# Antibody Fv substitutions against TolA

The target is the cell envelope integrity inner membrane protein TolA, possibly a single domain of it.

Target sequence: MNRKVYLLAATLLIGCQGNDQQSQKQKQEFRVVNSWANDFINAVMGDFSDINEYAGRSCTIRVHQPKGSHKITGMRVVEGDTRLCIAATKAIQAASDKGVLPLTPGPVGEEFPLDINP

Starting Fv: VH: EVQLVESGGGVVQPGRSLRLSCAASGFTFSSYAMHWVRQAPGKGPEWVAVIYGDGDEKHSADSVKGRFTISRDNSFNTLYLQMNSLGPEDTAVYYCARDKLEEDWFFIPGTFDFWGQGTLVTVSS VL: QSVLTQPPSVSGAPGQRVTISCTGSSSNNLADLYVHWYQQLPGRAPKLLIFDNNKRPSGVPDRFSGSKSGTSASLAITGLQTEDEAYYYCQSRGDSVNRFVFGGGTKVTVL

Here is the predicted structure of the unmutated complex.
Amino acid sequence: MNRKVYLLAATLLIGCQGNDQQSQKQKQEFRVVNSWANDFINAVMGDFSDINEYAGRSCTIRVHQPKGSHKITGMRVVEGDTRLCIAATKAIQAASDKGVLPLTPGPVGEEFPLDINP
Amino acid sequence: EVQLVESGGGVVQPGRSLRLSCAASGFTFSSYAMHWVRQAPGKGPEWVAVIYGDGDEKHSADSVKGRFTISRDNSFNTLYLQMNSLGPEDTAVYYCARDKLEEDWFFIPGTFDFWGQGTLVTVSS
Amino acid sequence: QSVLTQPPSVSGAPGQRVTISCTGSSSNNLADLYVHWYQQLPGRAPKLLIFDNNKRPSGVPDRFSGSKSGTSASLAITGLQTEDEAYYYCQSRGDSVNRFVFGGGTKVTVL
């Protein structure tokens, strides 16, 4: 099953720096953020069994999740298809209510975008 | 008592611009998303645009996108609609409308709980 | 312009019940959406009558009621009175989440 749920990197800009130690730190932060993004998507997808019905649609949601919490404290739908956005907010809320969302890593802020493109 | 009073309507030629205002009172203006809704003669209402309470986000109907701009001044409790490139299809009574107060962060409610009296815009040669 | 369909008119005698339907298209139906209803008296602005399918704002008599079943919404007026003669509009969310759409309106005539 090919599901396309993109988690946009948090608004953190990781600049390219010229020494090996800074480059290795930057690479490690990308791996941590990418691993977290995949875990977040997988947690949400557990409550989103009908996502394939929304193929070709998109929804962008800003999420607020405090550091150290497996739960969100808020979300705002920024733009997208009405049906997908309703379904996505339900799935995110369900994952939050179950406490299955991963903790946000250090490089990711407490507010971050989630771009859903099934 | 909630009051919304529109002004700035009138008769204009095609291609011209017009700016509508809506004076709000009786509620905390900055806490509410605000809308413009228009109604052509003999027709149902048509939603035109929305602006969030703090003014940081706005959206408009495809029929007016690029021509109309919604804005607000929370210090003067006033909502605006700048209308450019007007055509005959824009002839309508224009209402400002308050959205119901948000109960969470998910969605603008899209529930127009108070409306002004409207201001007539007529676009004719 | 309107994506919500309403009958153009309904009528009833005083004391009777009338209903007004509101449906979306097959591509933009009302399933899982809130529907709101507005009353527009002659020469007046619309006024919120029912919100979130079936809730009445303060000051709206309980003879006005709303319901939704699947892809169709309905407004009912019981105990019809002459002051109920007006246009009634349904409204919901459009295809994009920050868009909103109205019905074309239903004229209620009291015989």

The site on TolA comprises a strand from Thr73 to Gly80 and the helix that follows, which presents Thr82, Arg83, Cys85, Ile86, Thr89 and Gln93. At the start, VH CDR-H3 lays aromatic side chains across strand and helix, while VH CDR-H2 meets target Arg76. VL CDR-L3 surrounds target Thr82, and VL CDR-L1 reaches target Arg83. Numbering is sequential along each chain and follows no antibody scheme. Nothing here is measured: the structures and all effects on binding are computed.

## 1. VL Asp95Asn and Ser96Lys

With VL Asp95Asn and Ser96Lys, predicted affinity is much lower than for the starting Fv, which remains the working design. Both positions keep their backbone hydrogen bonds to target Thr82, while VH Asp56 loses its salt bridge to target Arg76. The loop becomes more positive, which may suit the start of a helix bearing target Arg83 poorly, but the two substitutions cannot be separated.

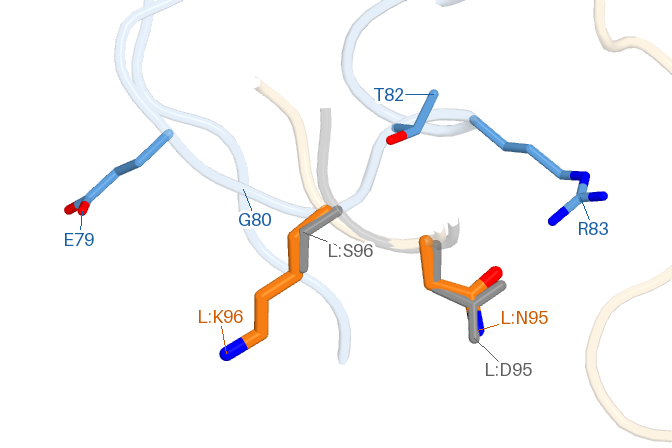
VL Asp95Asn and Ser96Lys near target Glu79, Gly80, Thr82 and Arg83, with old side chains gray, new ones orange and target residues blue. Each close-up shows one of several predicted models, with close polar atoms joined by dashes; only those that persist from model to model count as bonds in the text.

## 2. VL Leu30Lys

VL Leu30Lys is computed to be unfavorable and is dropped. Leucine and lysine both merely graze target Arg83, though lysine brings a like charge toward it. Farther away, VH Phe106 and Phe107 lose contacts with target Val77, VH Ile108 gains one, and the VH Asp56 salt bridge opens. Either repulsion or the rearrangement could be responsible.

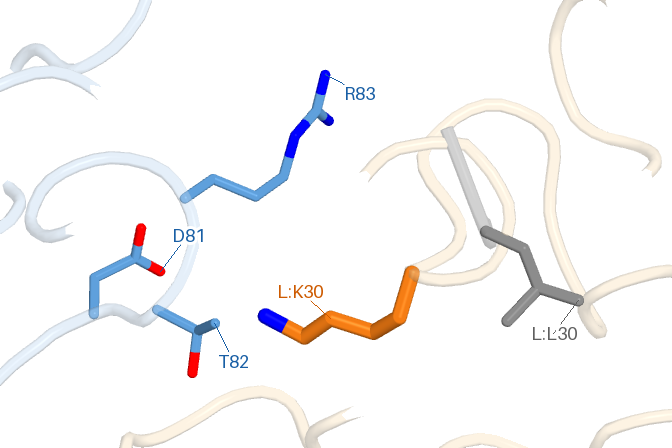
VL Leu30Lys beside target Asp81, Thr82 and Arg83.

## 3. VL Asp32Ile and Asn98His

Combining VL Asp32Ile and Asn98His gives a far poorer predicted binder, so neither is kept. In the working design, VL Asp32 lies at the edge of target Arg83, and VL Asn98 hydrogen-bonds to the backbone of target Val78. The candidate cannot be placed reliably on the target, leaving its contacts and the cause of the loss unknown.

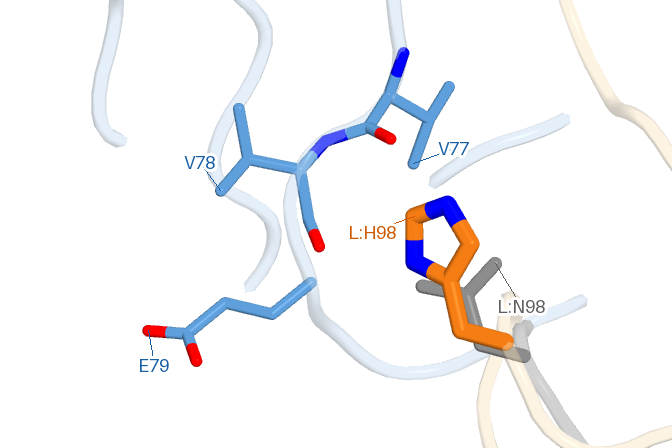
VL Asn98His with target Val77, Val78 and Glu79.

## 4. VH Leu101Pro and VL Arg99Asp

VH Leu101Pro with VL Arg99Asp is computed to be favorable, and this candidate becomes the working design. Neither residue at VH position 101 makes lasting contact with the target. VL Arg99 brushes target Glu79, whereas the aspartate has no stable partner there. The salt bridge from VH Asp56 to target Arg76 disappears again, so it seems dispensable.

The contacts do not explain the gain. Proline restricts backbone motion and might help shape CDR-H3, but its effect is not isolated.

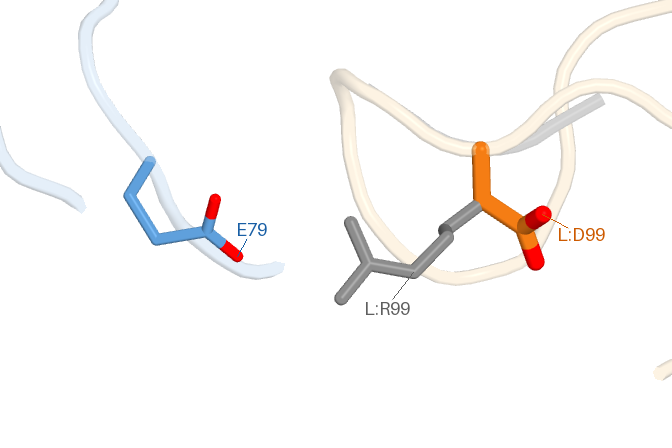
VL Arg99Asp and target Glu79.

## 5. VH Phe107Asp and VL Leu30Ser

After VH Phe107Asp and VL Leu30Ser, predicted affinity is lower, and the working design stands. VH Phe107 rests against target Val77, Cys85, Ile86 and Thr89, a largely nonpolar patch that aspartate does not engage. Serine gives up the leucine's marginal contact with target Arg83, and VH Phe106 and VL Asn29 each lose hydrogen bonding. Trading a hydrophobic ring for a charge is a plausible cause, although the serine may contribute.

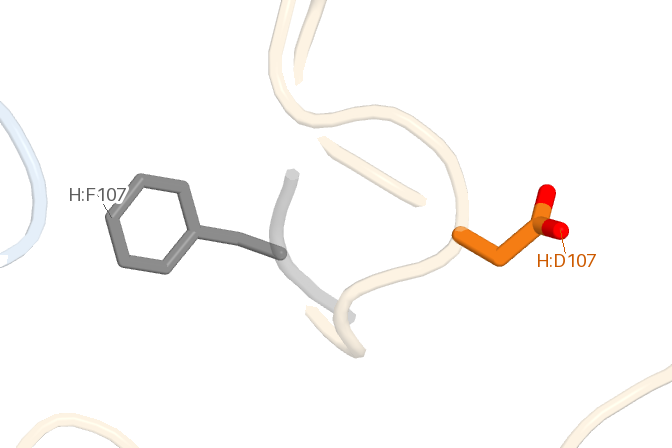
VH Phe107Asp, with the old binder laid onto the new pose and no target residue close enough to draw.

## 6. VL Asn29Ser and Leu33Asn

The candidate carrying VL Asn29Ser and Leu33Asn is a poorer predicted binder and is set aside. VL Asn29 hydrogen-bonds to target Arg83, but the shorter serine does not hold it. At VL position 33, asparagine keeps faint contact with target Thr82 and Ile86 and loses Arg83. Both changes point to a looser grip on that arginine as the likely cost.

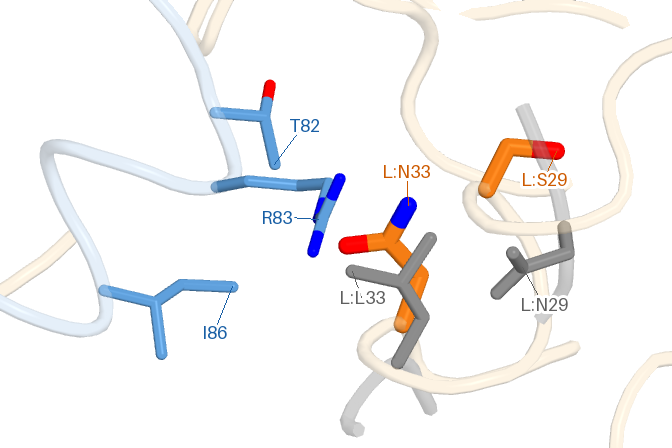
VL Leu33Asn and Asn29Ser near target Thr82, Arg83 and Ile86.

## 7. VH Tyr52Asp and VL Leu33Phe

Together, VH Tyr52Asp and VL Leu33Phe are computed to be strongly unfavorable and are not carried forward. VH Tyr52 lies against target Arg76, and aspartate forms no lasting contact in its place despite the complementary charge. VH Trp105 also leaves target Gly74. VL Phe33 presses more closely on target Thr82 and Arg83 than leucine does, which may amount to crowding or may simply fail to offset the VH losses.

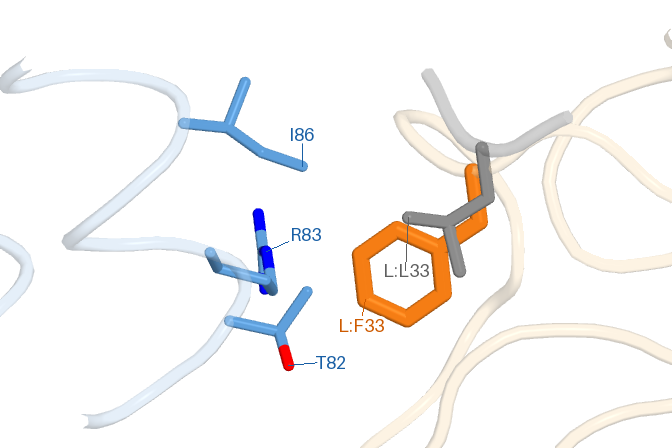
VL Leu33Phe beside target Thr82, Arg83 and Ile86.

## 8. VL Asp32Thr and Leu33Glu

VL Asp32Thr plus Leu33Glu leaves predicted affinity much lower, and both are discarded. In the current working design, VL Asp32 forms a salt bridge with target Arg83, and VL Leu33 lightly touches the helix. The pair shifts the negative charge along by one position and removes a nonpolar side chain. The resulting pose is too uncertain to show which change matters.

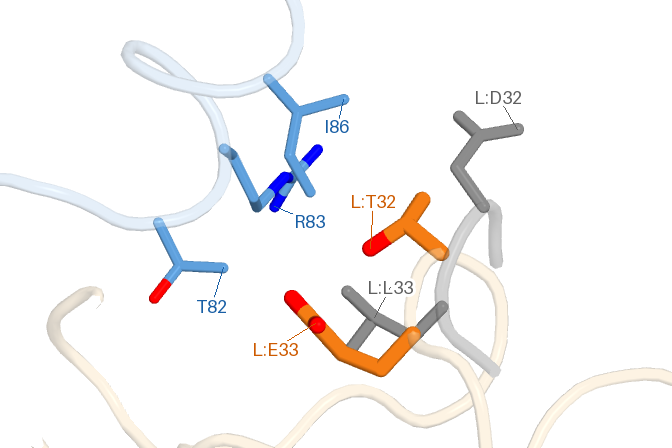
VL Asp32Thr and Leu33Glu with target Thr82, Arg83 and Ile86.

## 9. VL Asn29Asp and Arg93His

VL Asn29Asp and Arg93His yield a better predicted binder, and both enter the working design. VL Asp29 keeps the backbone hydrogen bond to target Arg83 and replaces the asparagine's other hydrogen bond with a salt bridge. VL His93 sits against target Thr82, as arginine does. CDR-H3 also shifts: VH Phe107 gains a backbone hydrogen bond with target Met75 and packing against Arg76, while some earlier contacts with Met75 and Val77 lapse.

A less positive VL surface may complement target Arg83 better, but neither substitution can take the credit alone.

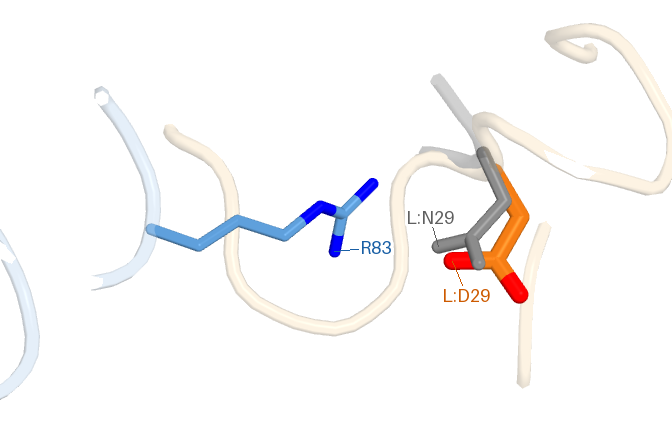
VL Asn29Asp and target Arg83.

## 10. VH Glu57Asp and VL Tyr34His

For VH Glu57Asp with VL Tyr34His, predicted affinity is far lower, so the working design is unchanged. The shorter acid retains the salt bridge to target Arg76 and no longer sits close to the like charge of target Glu79. However, histidine loses the tyrosine's packing against target Ile86, and VH Phe107 loses its backbone bond to target Met75. These losses probably outweigh any electrostatic relief.

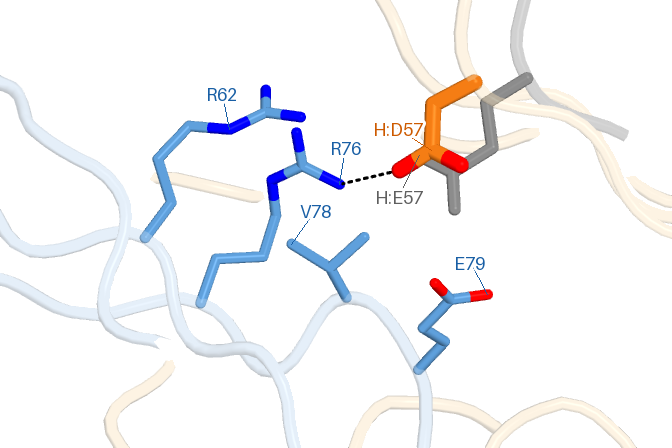
VH Glu57Asp among target Arg62, Arg76, Val78 and Glu79.

## 11. VH Phe106Ile and VL Asp32Ala

VH Phe106Ile and VL Asp32Ala are computed to be about neutral together and are not adopted. Isoleucine covers target Met75 and Thr89 as phenylalanine does, suggesting that a ring is unnecessary. VL Asp32 by now only skims target Ile86, so alanine has no salt bridge to lose. Elsewhere, VL Leu33 gains packing against target Thr82, and VH Ile108 releases target Ile86.

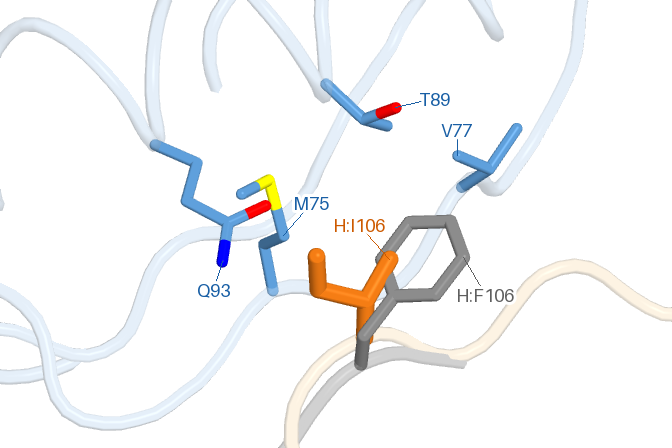
VH Phe106Ile near target Met75, Val77, Thr89 and Gln93.

## 12. VL His93Tyr and Asp95Asn

Introducing VL His93Tyr and Asp95Asn makes a much poorer predicted binder, which is dropped. Both positions preserve their contacts with target Thr82, although VH Phe106 comes away from target Thr89. The local contacts offer little explanation. Asp95Asn also appears in candidate 1, hinting that this negative charge matters, but it is never tried alone.

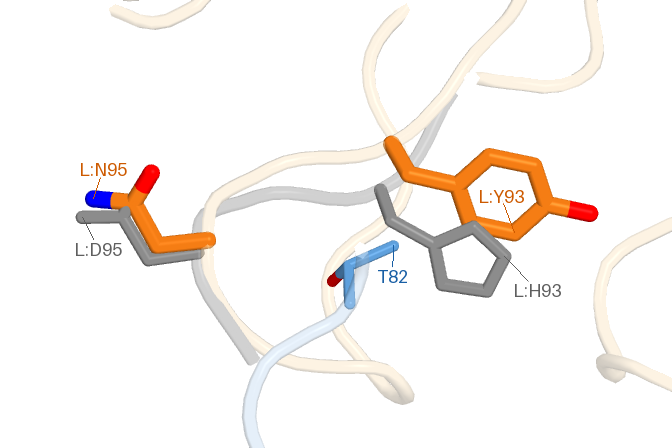
VL Asp95Asn and His93Tyr around target Thr82.

## 13. VL His93Leu

On its own, VL His93Leu is computed to be strongly unfavorable, and histidine stays. Leucine still lies against target Thr82, so the contacts do not account for the drop. Histidine's shape or polarity may support this closely hydrogen-bonded loop. The result also means that losing histidine could explain candidate 12 without any effect from Asp95Asn.

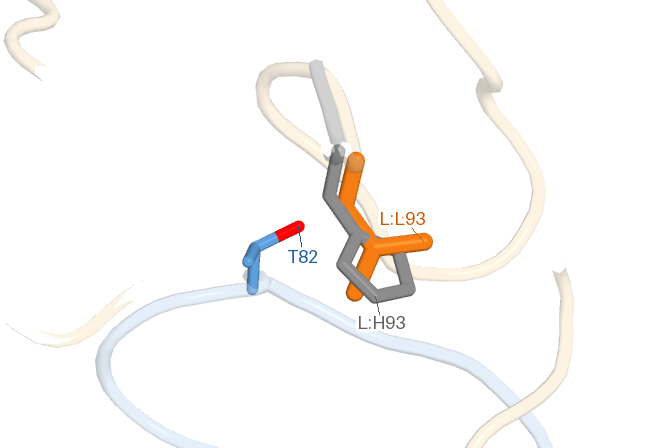
VL His93Leu beside target Thr82.

## 14. VH Phe106Trp and VL Gly94Phe

With VH Phe106Trp and VL Gly94Phe, predicted affinity is much lower, and neither is retained. Tryptophan trades packing against target Met75 and Thr89 for backbone bonds along the strand and contact with Arg76. VL Phe94 keeps its backbone bond to target Thr82, but neighboring VL Asp95 loses its bonds to that residue. The added bulk may displace either loop, or both.

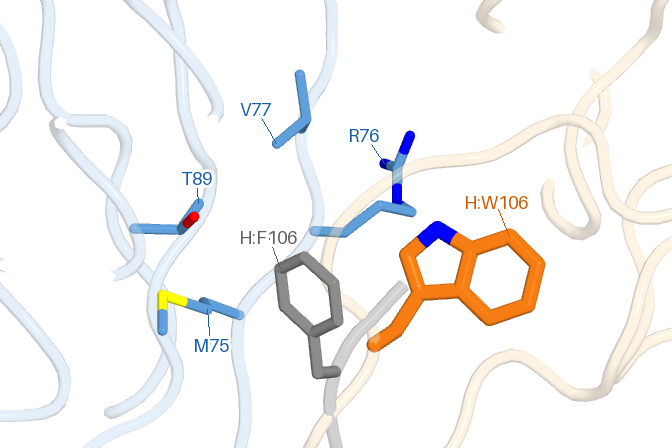
VH Phe106Trp with target Met75, Arg76, Val77 and Thr89.

## 15. VL Leu33Trp

VL Leu33Trp alone produces a far poorer predicted binder, so leucine remains. Leucine now rests on target Arg83, whereas tryptophan settles against Thr82 and Ile86. VL Asp29 loses its backbone bond to target Arg83, and VH Phe106 loses target Thr89. The large indole appears to gain its contacts at the expense of others.

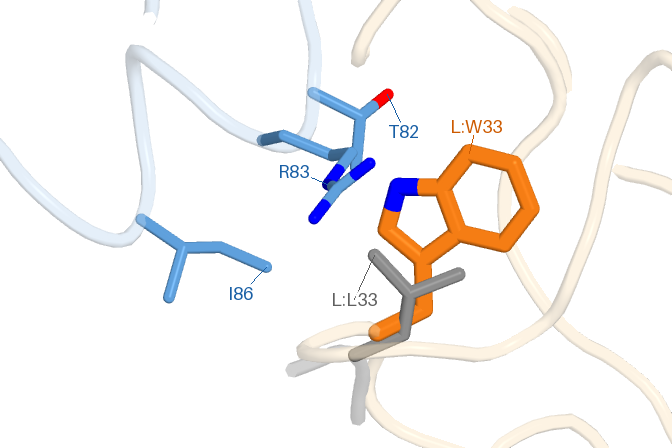
VL Leu33Trp near target Thr82, Arg83 and Ile86.

## 16. VL Asp29Tyr and Asn98His

VL Asp29Tyr with Asn98His leaves predicted affinity essentially unchanged, and the working design is kept. Tyrosine maintains the backbone bond to target Arg83 but cannot form the salt bridge. Histidine hydrogen-bonds to target Glu79 in place of the Val78 backbone, and VL Leu33 gains packing against target Thr82. Either these contacts compensate, or the salt bridge contributes only modestly.

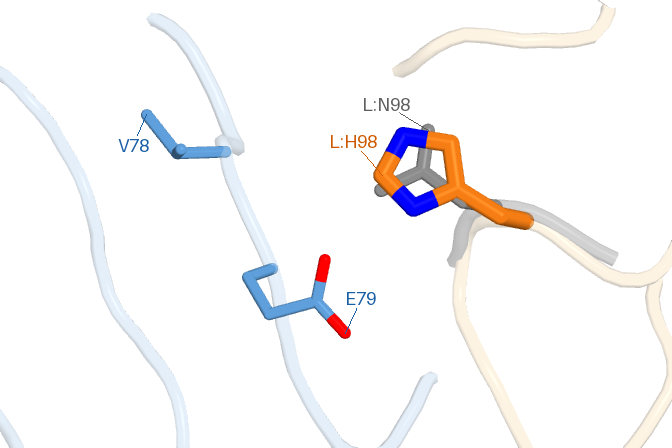
VL Asn98His beside target Val78 and Glu79.

## 17. VH Phe106Leu

The single substitution VH Phe106Leu is computed to be favorable and joins the working design. Leucine preserves the packing against target Met75 and Thr89. VH Trp105 regains contact with target Met75, while VH Ile108 loses target Ile86. Leucine's shape may let the neighboring tryptophan settle onto the strand. Smaller size alone may not suffice, since isoleucine, tried alongside another substitution, brings no gain.

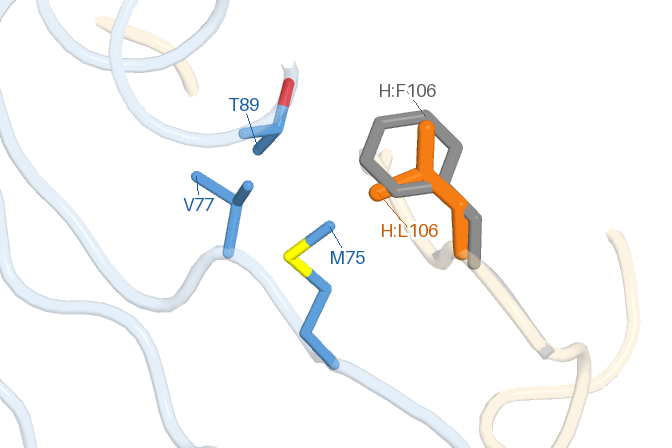
VH Phe106Leu with target Met75, Val77 and Thr89.

## The final design

Candidate 17 is the best overall and a far better predicted binder than the starting Fv. It carries VH Leu101Pro and Phe106Leu, with VL Asn29Asp, Arg93His and Arg99Asp, and its interface is modelled with confidence.

Final Fv: VH: EVQLVESGGGVVQPGRSLRLSCAASGFTFSSYAMHWVRQAPGKGPEWVAVIYGDGDEKHSADSVKGRFTISRDNSFNTLYLQMNSLGPEDTAVYYCARDKPEEDWLFIPGTFDFWGQGTLVTVSS VL: QSVLTQPPSVSGAPGQRVTISCTGSSSNDLADLYVHWYQQLPGRAPKLLIFDNNKRPSGVPDRFSGSKSGTSASLAITGLQTEDEAYYYCQSHGDSVNDFVFGGGTKVTVL

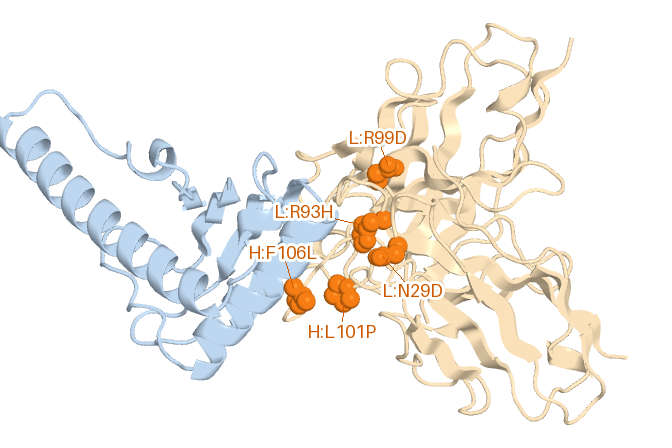
The whole final complex, with the target pale blue, the binder pale orange and side chains that differ from the start as orange spheres.

## What TolA wants from a binder

Along the target strand, the predictions favor backbone pairing supported by hydrophobic side chains. VH Trp105 and Phe107 bond to the backbone of target Met75, and Phe107 also to that of Val77, which VH Ile108 covers. Leucine is the preferred residue among those tried at VH position 106, against target Met75 and Thr89. The acids VH Glu57 and Glu102 pair with target Arg76.

At the helix, the predictions favor an undisturbed VL CDR-L3, with His93 against target Thr82 and Gly94 through Val97 hydrogen-bonding to it. VL Leu33 and Tyr34 supply packing against target Arg83 and Ile86, respectively. VL position 29 does best when it keeps its backbone bond to target Arg83, and aspartate adds a salt bridge that appears replaceable. VH Pro101 and VL Asp99 are favored as a pair despite making no lasting target contact.

The predictions argue against leucine at VL position 93 and tryptophan at VL position 33, and against lysine at VL position 30. With less certainty, because the evidence comes from paired substitutions, they favor keeping VL Gly94 and Asp95 and the aromatic rings of VH Tyr52, VH Phe107 and VL Tyr34.